# Designing a minibinder against a site-specific integrase

The target is a site-specific integrase from a Marine Group I thaumarchaeote.

Target sequence: MGKNTMNTGFSDEDWLNKLERKSNSSRTRTVAKTSLKTFDLFCQNQGLSREEVIKQYHIWYNPKPNPDELVRPDMESICLSLDRFVDFMTKEHEIDGQLIKKKSFKPIVVYFGFVKSYLRICHKIKISIDDIKDFVTFPTQRKKAR

Starting binder sequence: MSERDKEIVEYIKERIKAFAEADDDEEAIKIFLRMFFDDDEEDLREEALKQWRKEKKKYKKKKKKKKKKKKKKKKK

Predicted complex (target, then binder):
Amino acid sequence: MGKNTMNTGFSDEDWLNKLERKSNSSRTRTVAKTSLKTFDLFCQNQGLSREEVIKQYHIWYNPKPNPDELVRPDMESICLSLDRFVDFMTKEHEIDGQLIKKKSFKPIVVYFGFVKSYLRICHKIKISIDDIKDFVTFPTQRKKAR
Amino acid sequence: MSERDKEIVEYIKERIKAFAEADDDEEAIKIFLRMFFDDDEEDLREEALKQWRKEKKKYKKKKKKKKKKKKKKKKK
């Protein structure tokens, strides 16, 4: 749950319930939950909580005014962090003594999509497709095409 | 469909192709497209889904050709 809400009661569960109602799909809810857990593992691998990572995204999204320069969100920094999340998913990790297996192409793009949606809905951080195209590289399955 | 919409679909075309070449149903690609595109981008979602169907048809045709080539090689 993001800290942008002033104790409104908008939890992960509230977000998951909204997704399920909107999609009329329990599968969507299940995949969304897994996406957030995977993002938490990415944050944990950096020694951070999800809240700490998103706080940094807010700092980048809301830069301090600078009278000498045009001030705008640092979308590059946010997207490069999300690019590292994509990279995290392509590799094996050991976290708390458990092997976290690498993901194939499909889960990676799906989990990224849900995290993008979560950031927009729960934290009001909107990441455009143009920013993603510029800074995020998804794996391909060219050699796994059968 | 605008030139920007075509560029966006082209950008994700390799991901769409990957979904089409998996043994997954149409629901899998719909889940991705629902989350990747915002609620007000229905035209983009529909165009991406059309692209997925094209890639699925292409994949089935390629698979049929490889099966036929494999059978011909095995026969000799």
């Amino acid at each position: 749950m993001g800290k942008n809400t002033m104790n409104t009661g908008f939890s992960d569960e509230d977000w998951l319930n909204k997704l399920e109602r909107k999609s009329n799909s329990s599968r969507t809810r299940t995949v969304a939950k897994t996406s957030l857990k995977t993002f938490d593992l990415f944050c944990q691998n950096q020694g951070l909580s999800r809240e700490e990572v998103i706080k940094q995204y807010h700092i980048w999204y809301n830069p301090k005014p600078n009278p000498d320069e045009l001030v705008r969100p640092d979308m590059e920094s946010i997207c490069l962090s999300l690019d590292r999340f994509v990279d995290f998913m392509t590799k094996e990790h050991e976290i708390d003594g458990q092997l976290i297996k690498k993901k194939s192409f499909k889960p990676i793009v799906v989990y990224f999509g849900f995290v993008k949606s979560y950031l927009r809905i729960c934290h009001k951080i909107k990441i455009s497709i143009d920013d993603i195209k510029d800074f995020v590289t998804f794996p391909t399955q060219r050699k796994k095409a059968r | 469909m605008s030139e920007r919409d075509k560029e966006i679909v082209e950008y994700i075309k390799e991901r769409i192709k990957a979904f089409a070449e998996a043994d997954d149903d149409e629901e899998a690609i719909k889940i991705f497209l629902r989350m990747f595109f915002d609620d007000d981008e229905e035209d983009l979602r529909e165009e991406a889904l059309k692209q997925w169907r094209k890639e699925k048809k292409k994949y089935k045709k390629k698979k049929k050709k490889k099966k036929k080539k494999k059978k011909k090689k095995k026969k000799k």

Every structure and every effect on binding described here comes from computation, not from measurement.

## The central helix

What happens when binder substitutions Met1 to Leu and Met35 to Asn are made together?

The modelled interface improves, and both enter the baseline, the design on which the next trial builds. Position 1 has no lasting target contact either way. Met35 lies against target Leu19, Gly113 and Phe114, whereas Asn35 touches Phe114 and hydrogen-bonds to Ser117. That polar partnership is the likelier source of the gain.

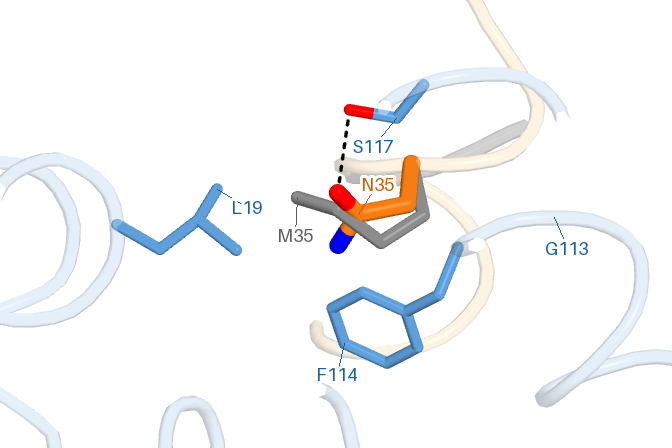
Met35 to Asn beside target Leu19, Gly113, Phe114 and Ser117, with the old side chain gray, the new one orange and target residues blue. Here and below, any dashes link polar atoms that lie close in one sampled model; some don't hold up in repeat predictions, and the text doesn't count them.

How does the neighboring substitution Phe36 to Trp fare?

Predicted affinity rises sharply, and Trp36 joins the baseline. It keeps phenylalanine's contacts with target Lys116, Ile129 and Phe138, adds Val109, Phe112, Gly113 and Ile132, and hydrogen-bonds to the Val109 backbone. The indole seems to reach parts of this hydrophobic patch that phenylalanine misses.

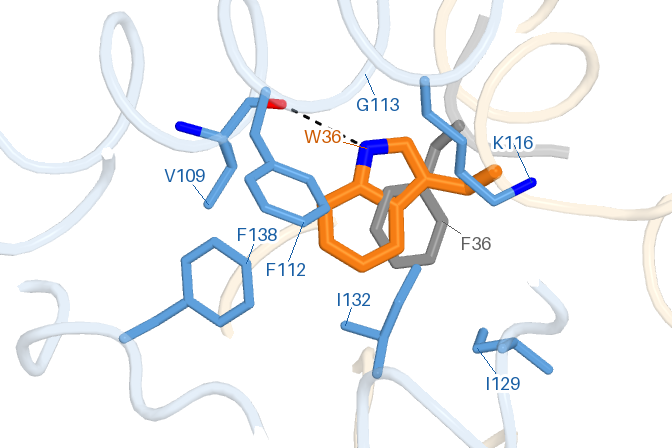
Phe36 to Trp among target Val109, Phe112, Ile129, Ile132 and Phe138.

What follows from changing Phe32 to Asn?

The design scores far below the baseline, so Phe32 stays. Its ring rests on target Val109, and a small polar amide probably cannot replace that nonpolar cover. The variant cannot be placed reliably, leaving its contacts unknown.

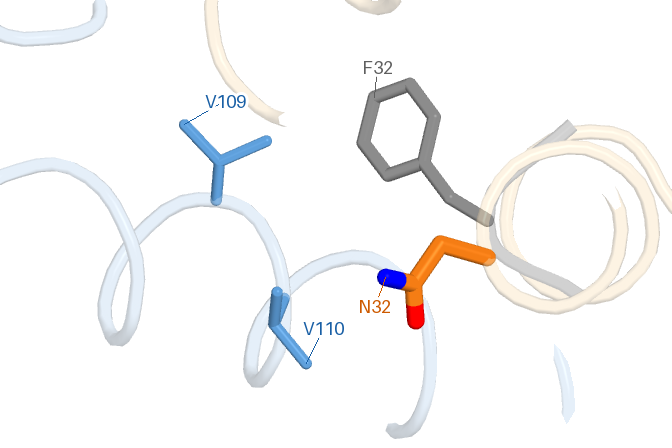
Phe32 to Asn near target Val109 and Val110.

What is the effect of pairing Arg15 to Phe with Trp36 to Met?

The pair is predicted to stabilize the complex, and both are kept. Phe15 meets the same target residues as arginine, Phe105, Val109 and Phe138, but brings no charge to that greasy surface. Met36 touches less than tryptophan, yet retains target Phe112, Ile132 and the backbone hydrogen bond to Lys116. This trial cannot divide the credit.

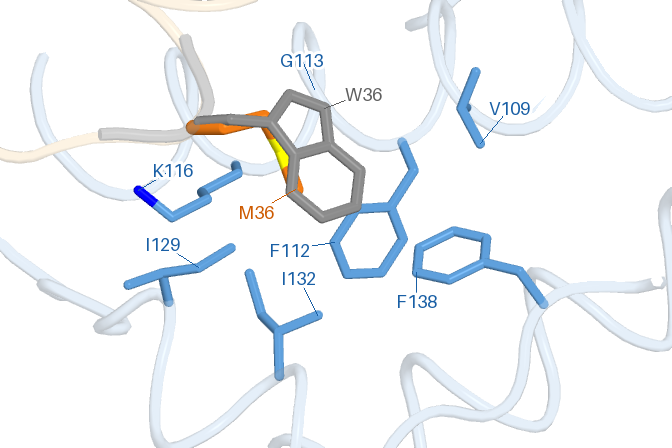
Trp36 to Met among target Val109, Phe112, Lys116, Ile132 and Phe138.

## The tail, loops and rim

Does Lys66 to Leu, in the binder's tail helix, change anything?

Predicted affinity holds about level, and the baseline stands. Neither side chain engages the target. A salt bridge from binder Asp24 to target Arg27 disappears without evident cost.

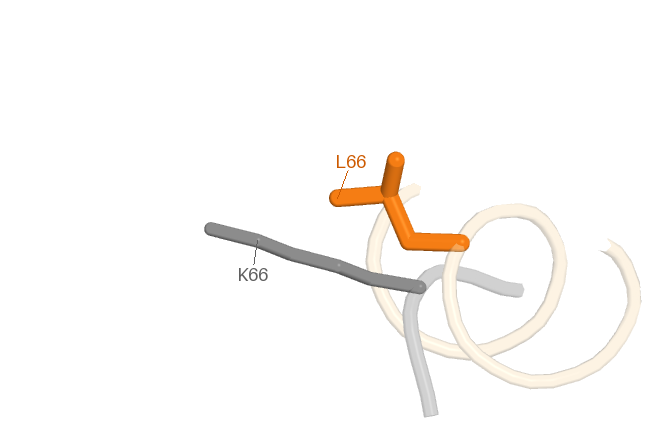
Lys66 to Leu, with no target residue close enough to draw.

How do the loop substitutions Phe37 to Ile and Asp39 to Gln compare with the baseline?

They score about the same and are not adopted. Position 37 loses target Ile129, while position 39 only grazes target Arg120 in either form. Binder Met36 and Asp38 also lose their bonds to target Lys116 and Lys126, respectively, suggesting a tolerant region.

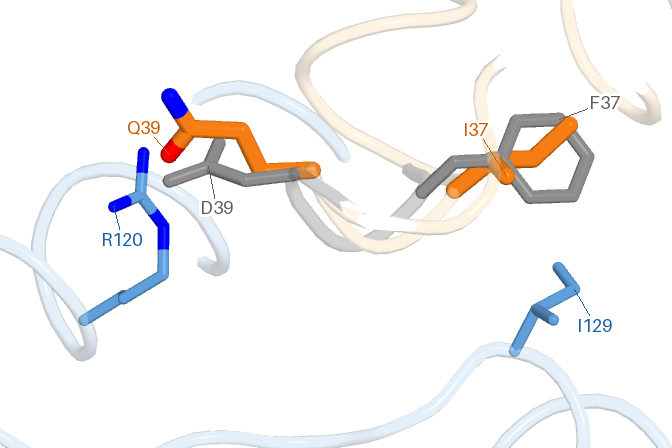
Phe37 to Ile and Asp39 to Gln near target Arg120 and Ile129.

What comes of Ala18 to Arg with Asp24 to Ala?

The modelled interface deteriorates, and both are dropped. Arg18 keeps target Phe105 and reaches Thr140, but Ala24 gives up salt bridges to target Arg27 and Lys106. Adding net positive charge near this basic patch may be unfavorable, though either substitution could be responsible.

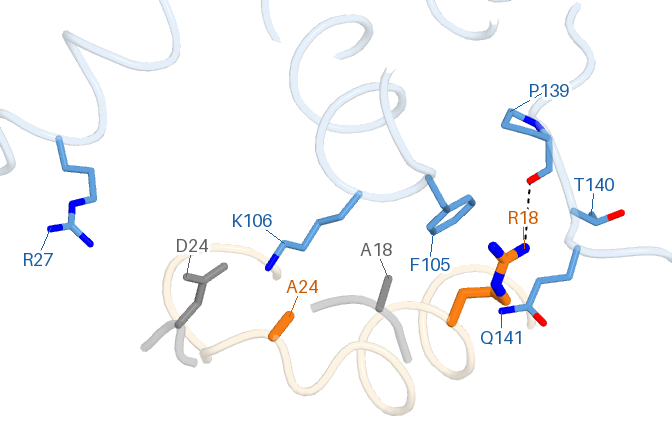
Ala18 to Arg and Asp24 to Ala near target Arg27, Phe105, Lys106 and Thr140.

Where do Tyr11 to Phe and Ile16 to Leu leave the design?

It scores roughly level with the baseline, which is retained. Phe11 adds target Ile132 and Phe138 to tyrosine's Ile129 and Lys133, while position 16 remains out of contact. The tyrosine hydroxyl appears dispensable, and the extra packing brings no clear return.

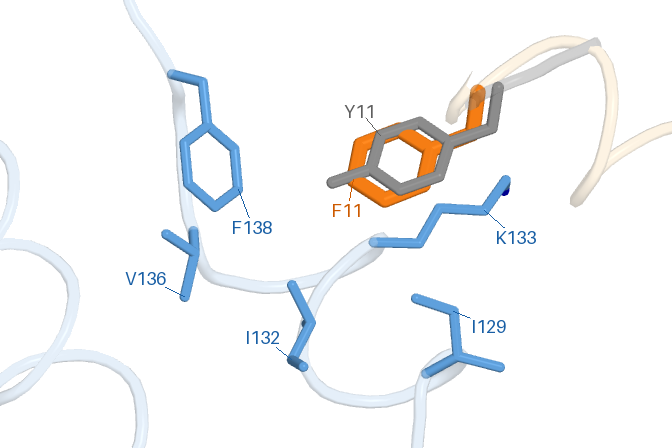
Tyr11 to Phe beside target Ile129, Ile132, Lys133 and Phe138.

What does Ala28 to Glu do?

Expected affinity barely moves, so Ala28 remains. Glutamate forms a salt bridge with target Arg27 where alanine has no steady partner, but binder Asp24 loses its bridge to that arginine. One acid may simply replace the other.

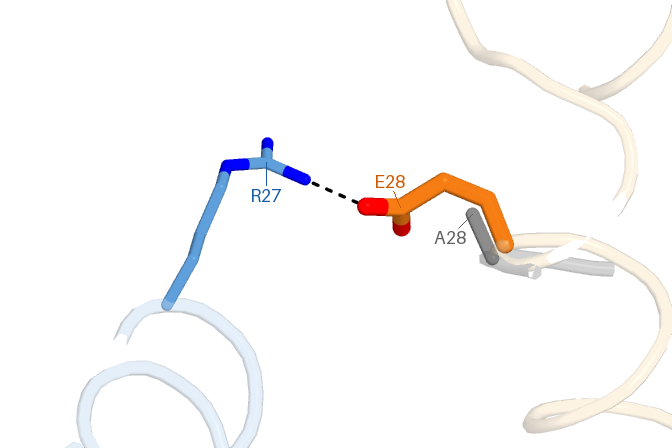
Ala28 to Glu beside target Arg27.

## Across the two contacting helices

How does the complex respond to Glu27 to Gln with Asn35 to Phe?

Predicted affinity falls steeply, and neither is kept. Gln27 hydrogen-bonds to the backbone of target Ser23, a residue glutamate only brushes. Phe35 keeps asparagine's neighbors and adds target Leu19, while binder Met36 loses target Phe112. The bulky ring may disturb the adjacent packing, although its effect is not isolated.

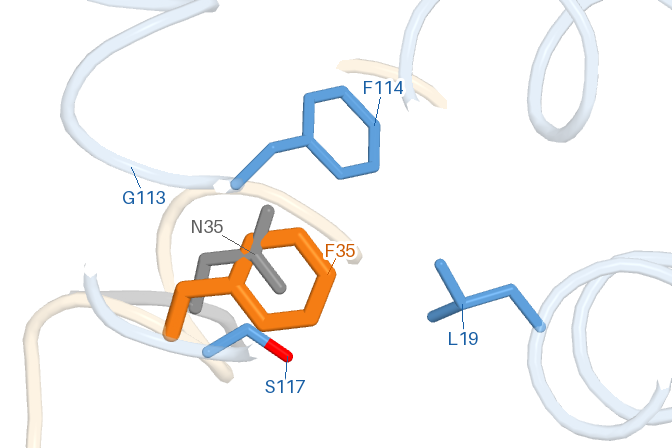
Asn35 to Phe beside target Leu19, Gly113, Phe114 and Ser117.

What is the result of Ile8 to Arg?

The substitution is expected to reduce affinity and is set aside. Arg8 still touches target Ile129 and gains a salt bridge to Asp130. Binder Arg4 already pairs with that aspartate in the baseline, so another bridge may not repay the loss of a compact hydrophobic side chain.

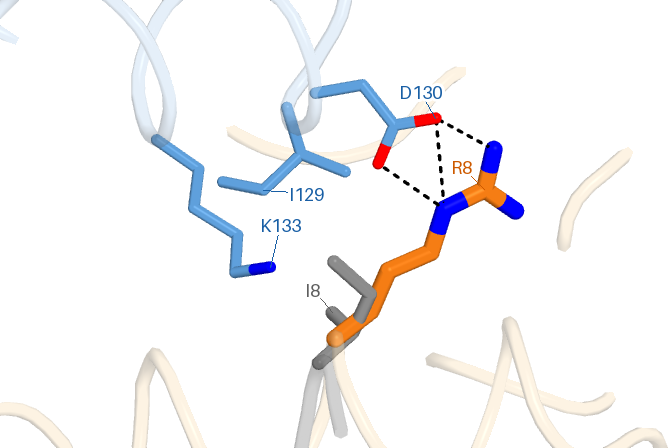
Ile8 to Arg near target Ile129, Asp130 and Lys133.

What happens with Met36 to Trp and Lys72 to Gly?

This design scores below the baseline, which keeps Met36 and Lys72. Trp36 regains target Val109, Gly113 and Phe138, but binder Glu14 loses target Phe105 and binder Ile31 loses target Ser23. Tryptophan may fit less well now that binder Phe15 shares its patch. Position 72 stays off the target, though glycine could weaken its helix.

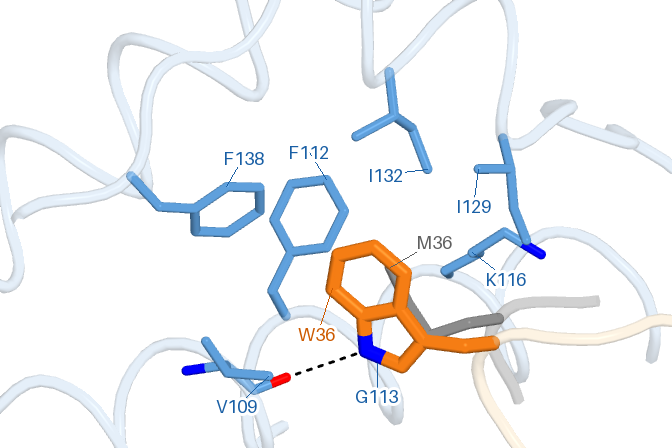
Met36 to Trp among target Val109, Phe112, Gly113, Ile132 and Phe138.

How does Lys65 to Ala fare?

The modelled interface is about as good as before, and the baseline is unchanged. Like its neighbor in the tail, this position has no steady target partner with either side chain.

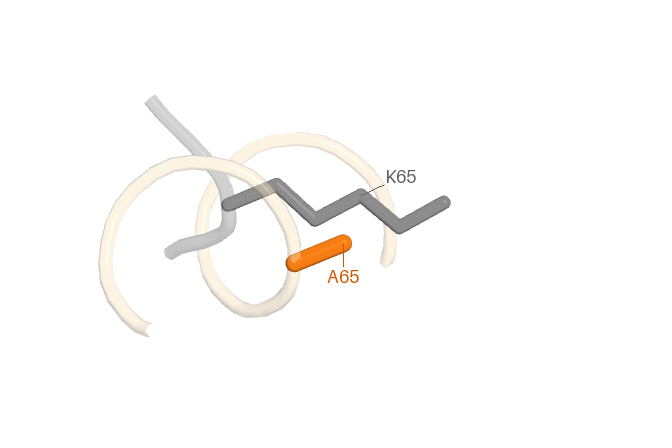
Lys65 to Ala, with no target residue near enough to show.

What follows from Phe15 to Tyr together with Asn35 to Asp?

The pair is predicted to destabilize the complex greatly and is discarded. In the baseline, Phe15 covers target Phe105, Val109 and Phe138, and Asn35 sits against target Gly113, Phe114 and Ser117. Burying a hydroxyl and a charge there could be costly, but no dependable model of the variant exists to check this.

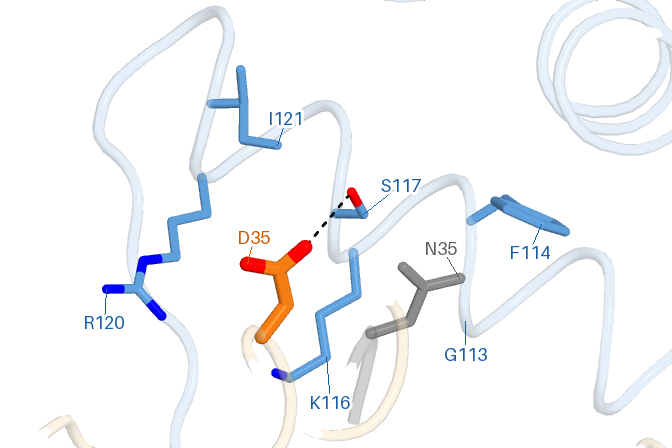
Asn35 to Asp near target Gly113, Phe114, Lys116 and Ser117.

## The face of the first helix

What does Ile8 to Tyr do?

Predicted affinity falls, so Ile8 stays. Tyrosine keeps target Ile129 and hydrogen-bonds to Asp130, while binder Met36 and Ile31 lose target Phe112 and Ser23, respectively. As with arginine, a larger, more polar residue seems to suit this position less well.

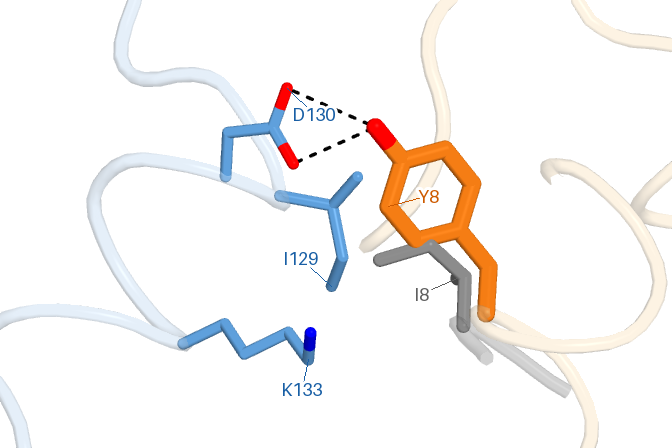
Ile8 to Tyr near target Ile129, Asp130 and Lys133.

How do Phe15 to Val and Glu27 to Phe work out together?

The modelled interface deteriorates, and neither carries forward. Val15 retains target Val109 but no longer reaches Phe105 or Phe138. Position 27 shifts from skimming target Lys22 and Ser23 to lying against Arg27 and Thr28. Valine's short reach is a plausible cause, though Phe27 may contribute.

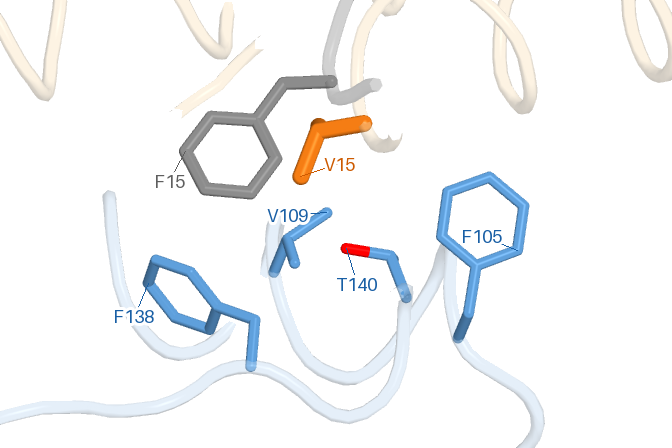
Phe15 to Val beside target Phe105, Val109 and Phe138.

What is the effect of Tyr11 to Trp with Asn35 to Asp?

Together they are expected to reduce affinity, and the baseline stands. Trp11 adds target Ile132 and Phe138, as Phe11 does without evident harm. Asp35 keeps target Gly113 and Lys116 but loses Phe114 and Ser117, making the aspartate the stronger suspect.

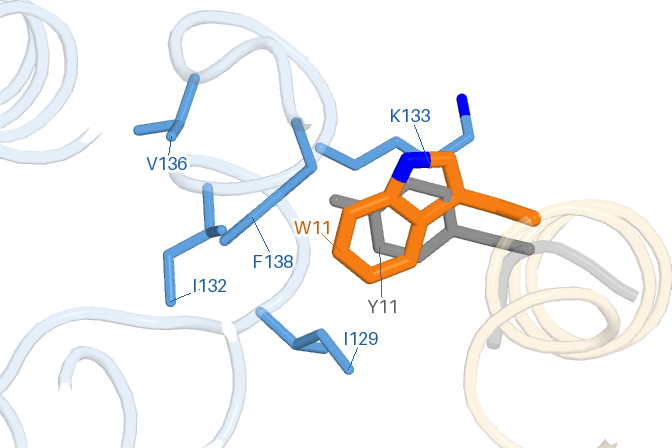
Tyr11 to Trp beside target Ile129, Ile132, Lys133 and Phe138.

How does Phe15 to Met compare with the baseline?

It scores about the same, and Phe15 is retained. Methionine spans the same target residues, Phe105, Val109 and Phe138, suggesting that nonpolar reach matters more here than aromaticity.

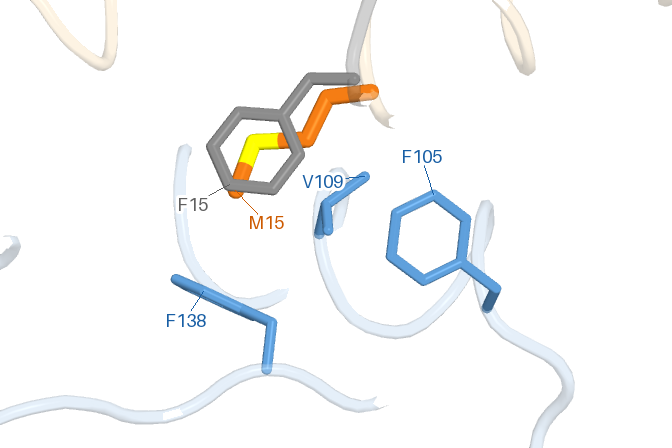
Phe15 to Met beside target Phe105, Val109 and Phe138.

## The whole interface

The best design scores far above the start and has a confidently predicted interface. It carries Met1 to Leu, Arg15 to Phe, Met35 to Asn and Phe36 to Met.

Final binder sequence: LSERDKEIVEYIKEFIKAFAEADDDEEAIKIFLRNMFDDDEEDLREEALKQWRKEKKKYKKKKKKKKKKKKKKKKK

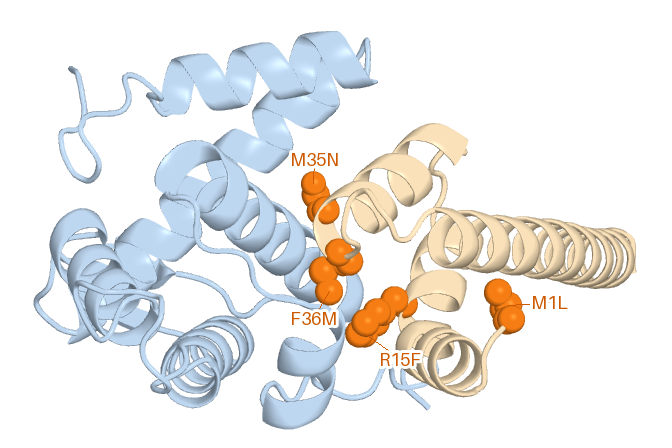
The final complex, with the target pale blue, the binder pale orange and side chains that differ from the start as orange spheres.

The predictions favor a binder that covers the target's hydrophobic surface with well-fitted nonpolar side chains. That means Phe32 on target Val109, Ile8 on target Ile129, and Phe or Met at position 15 across target Phe105, Val109 and Phe138. Position 36 does well when it reaches target Phe112 and Ile132, as Trp and Met both do, with Met apparently preferred alongside Phe15. Paired substitutions also point to a small, neutral, polar residue at position 35 beside target Ser117, and to an acid at position 24 near target Lys106.

The predictions disfavor Asn at position 32 and Arg or Tyr at position 8. With less certainty, they argue against Phe or Asp at position 35 and Val or Tyr at position 15. Extra salt bridges at the rim and substitutions in the lysine tail offer no predicted gain.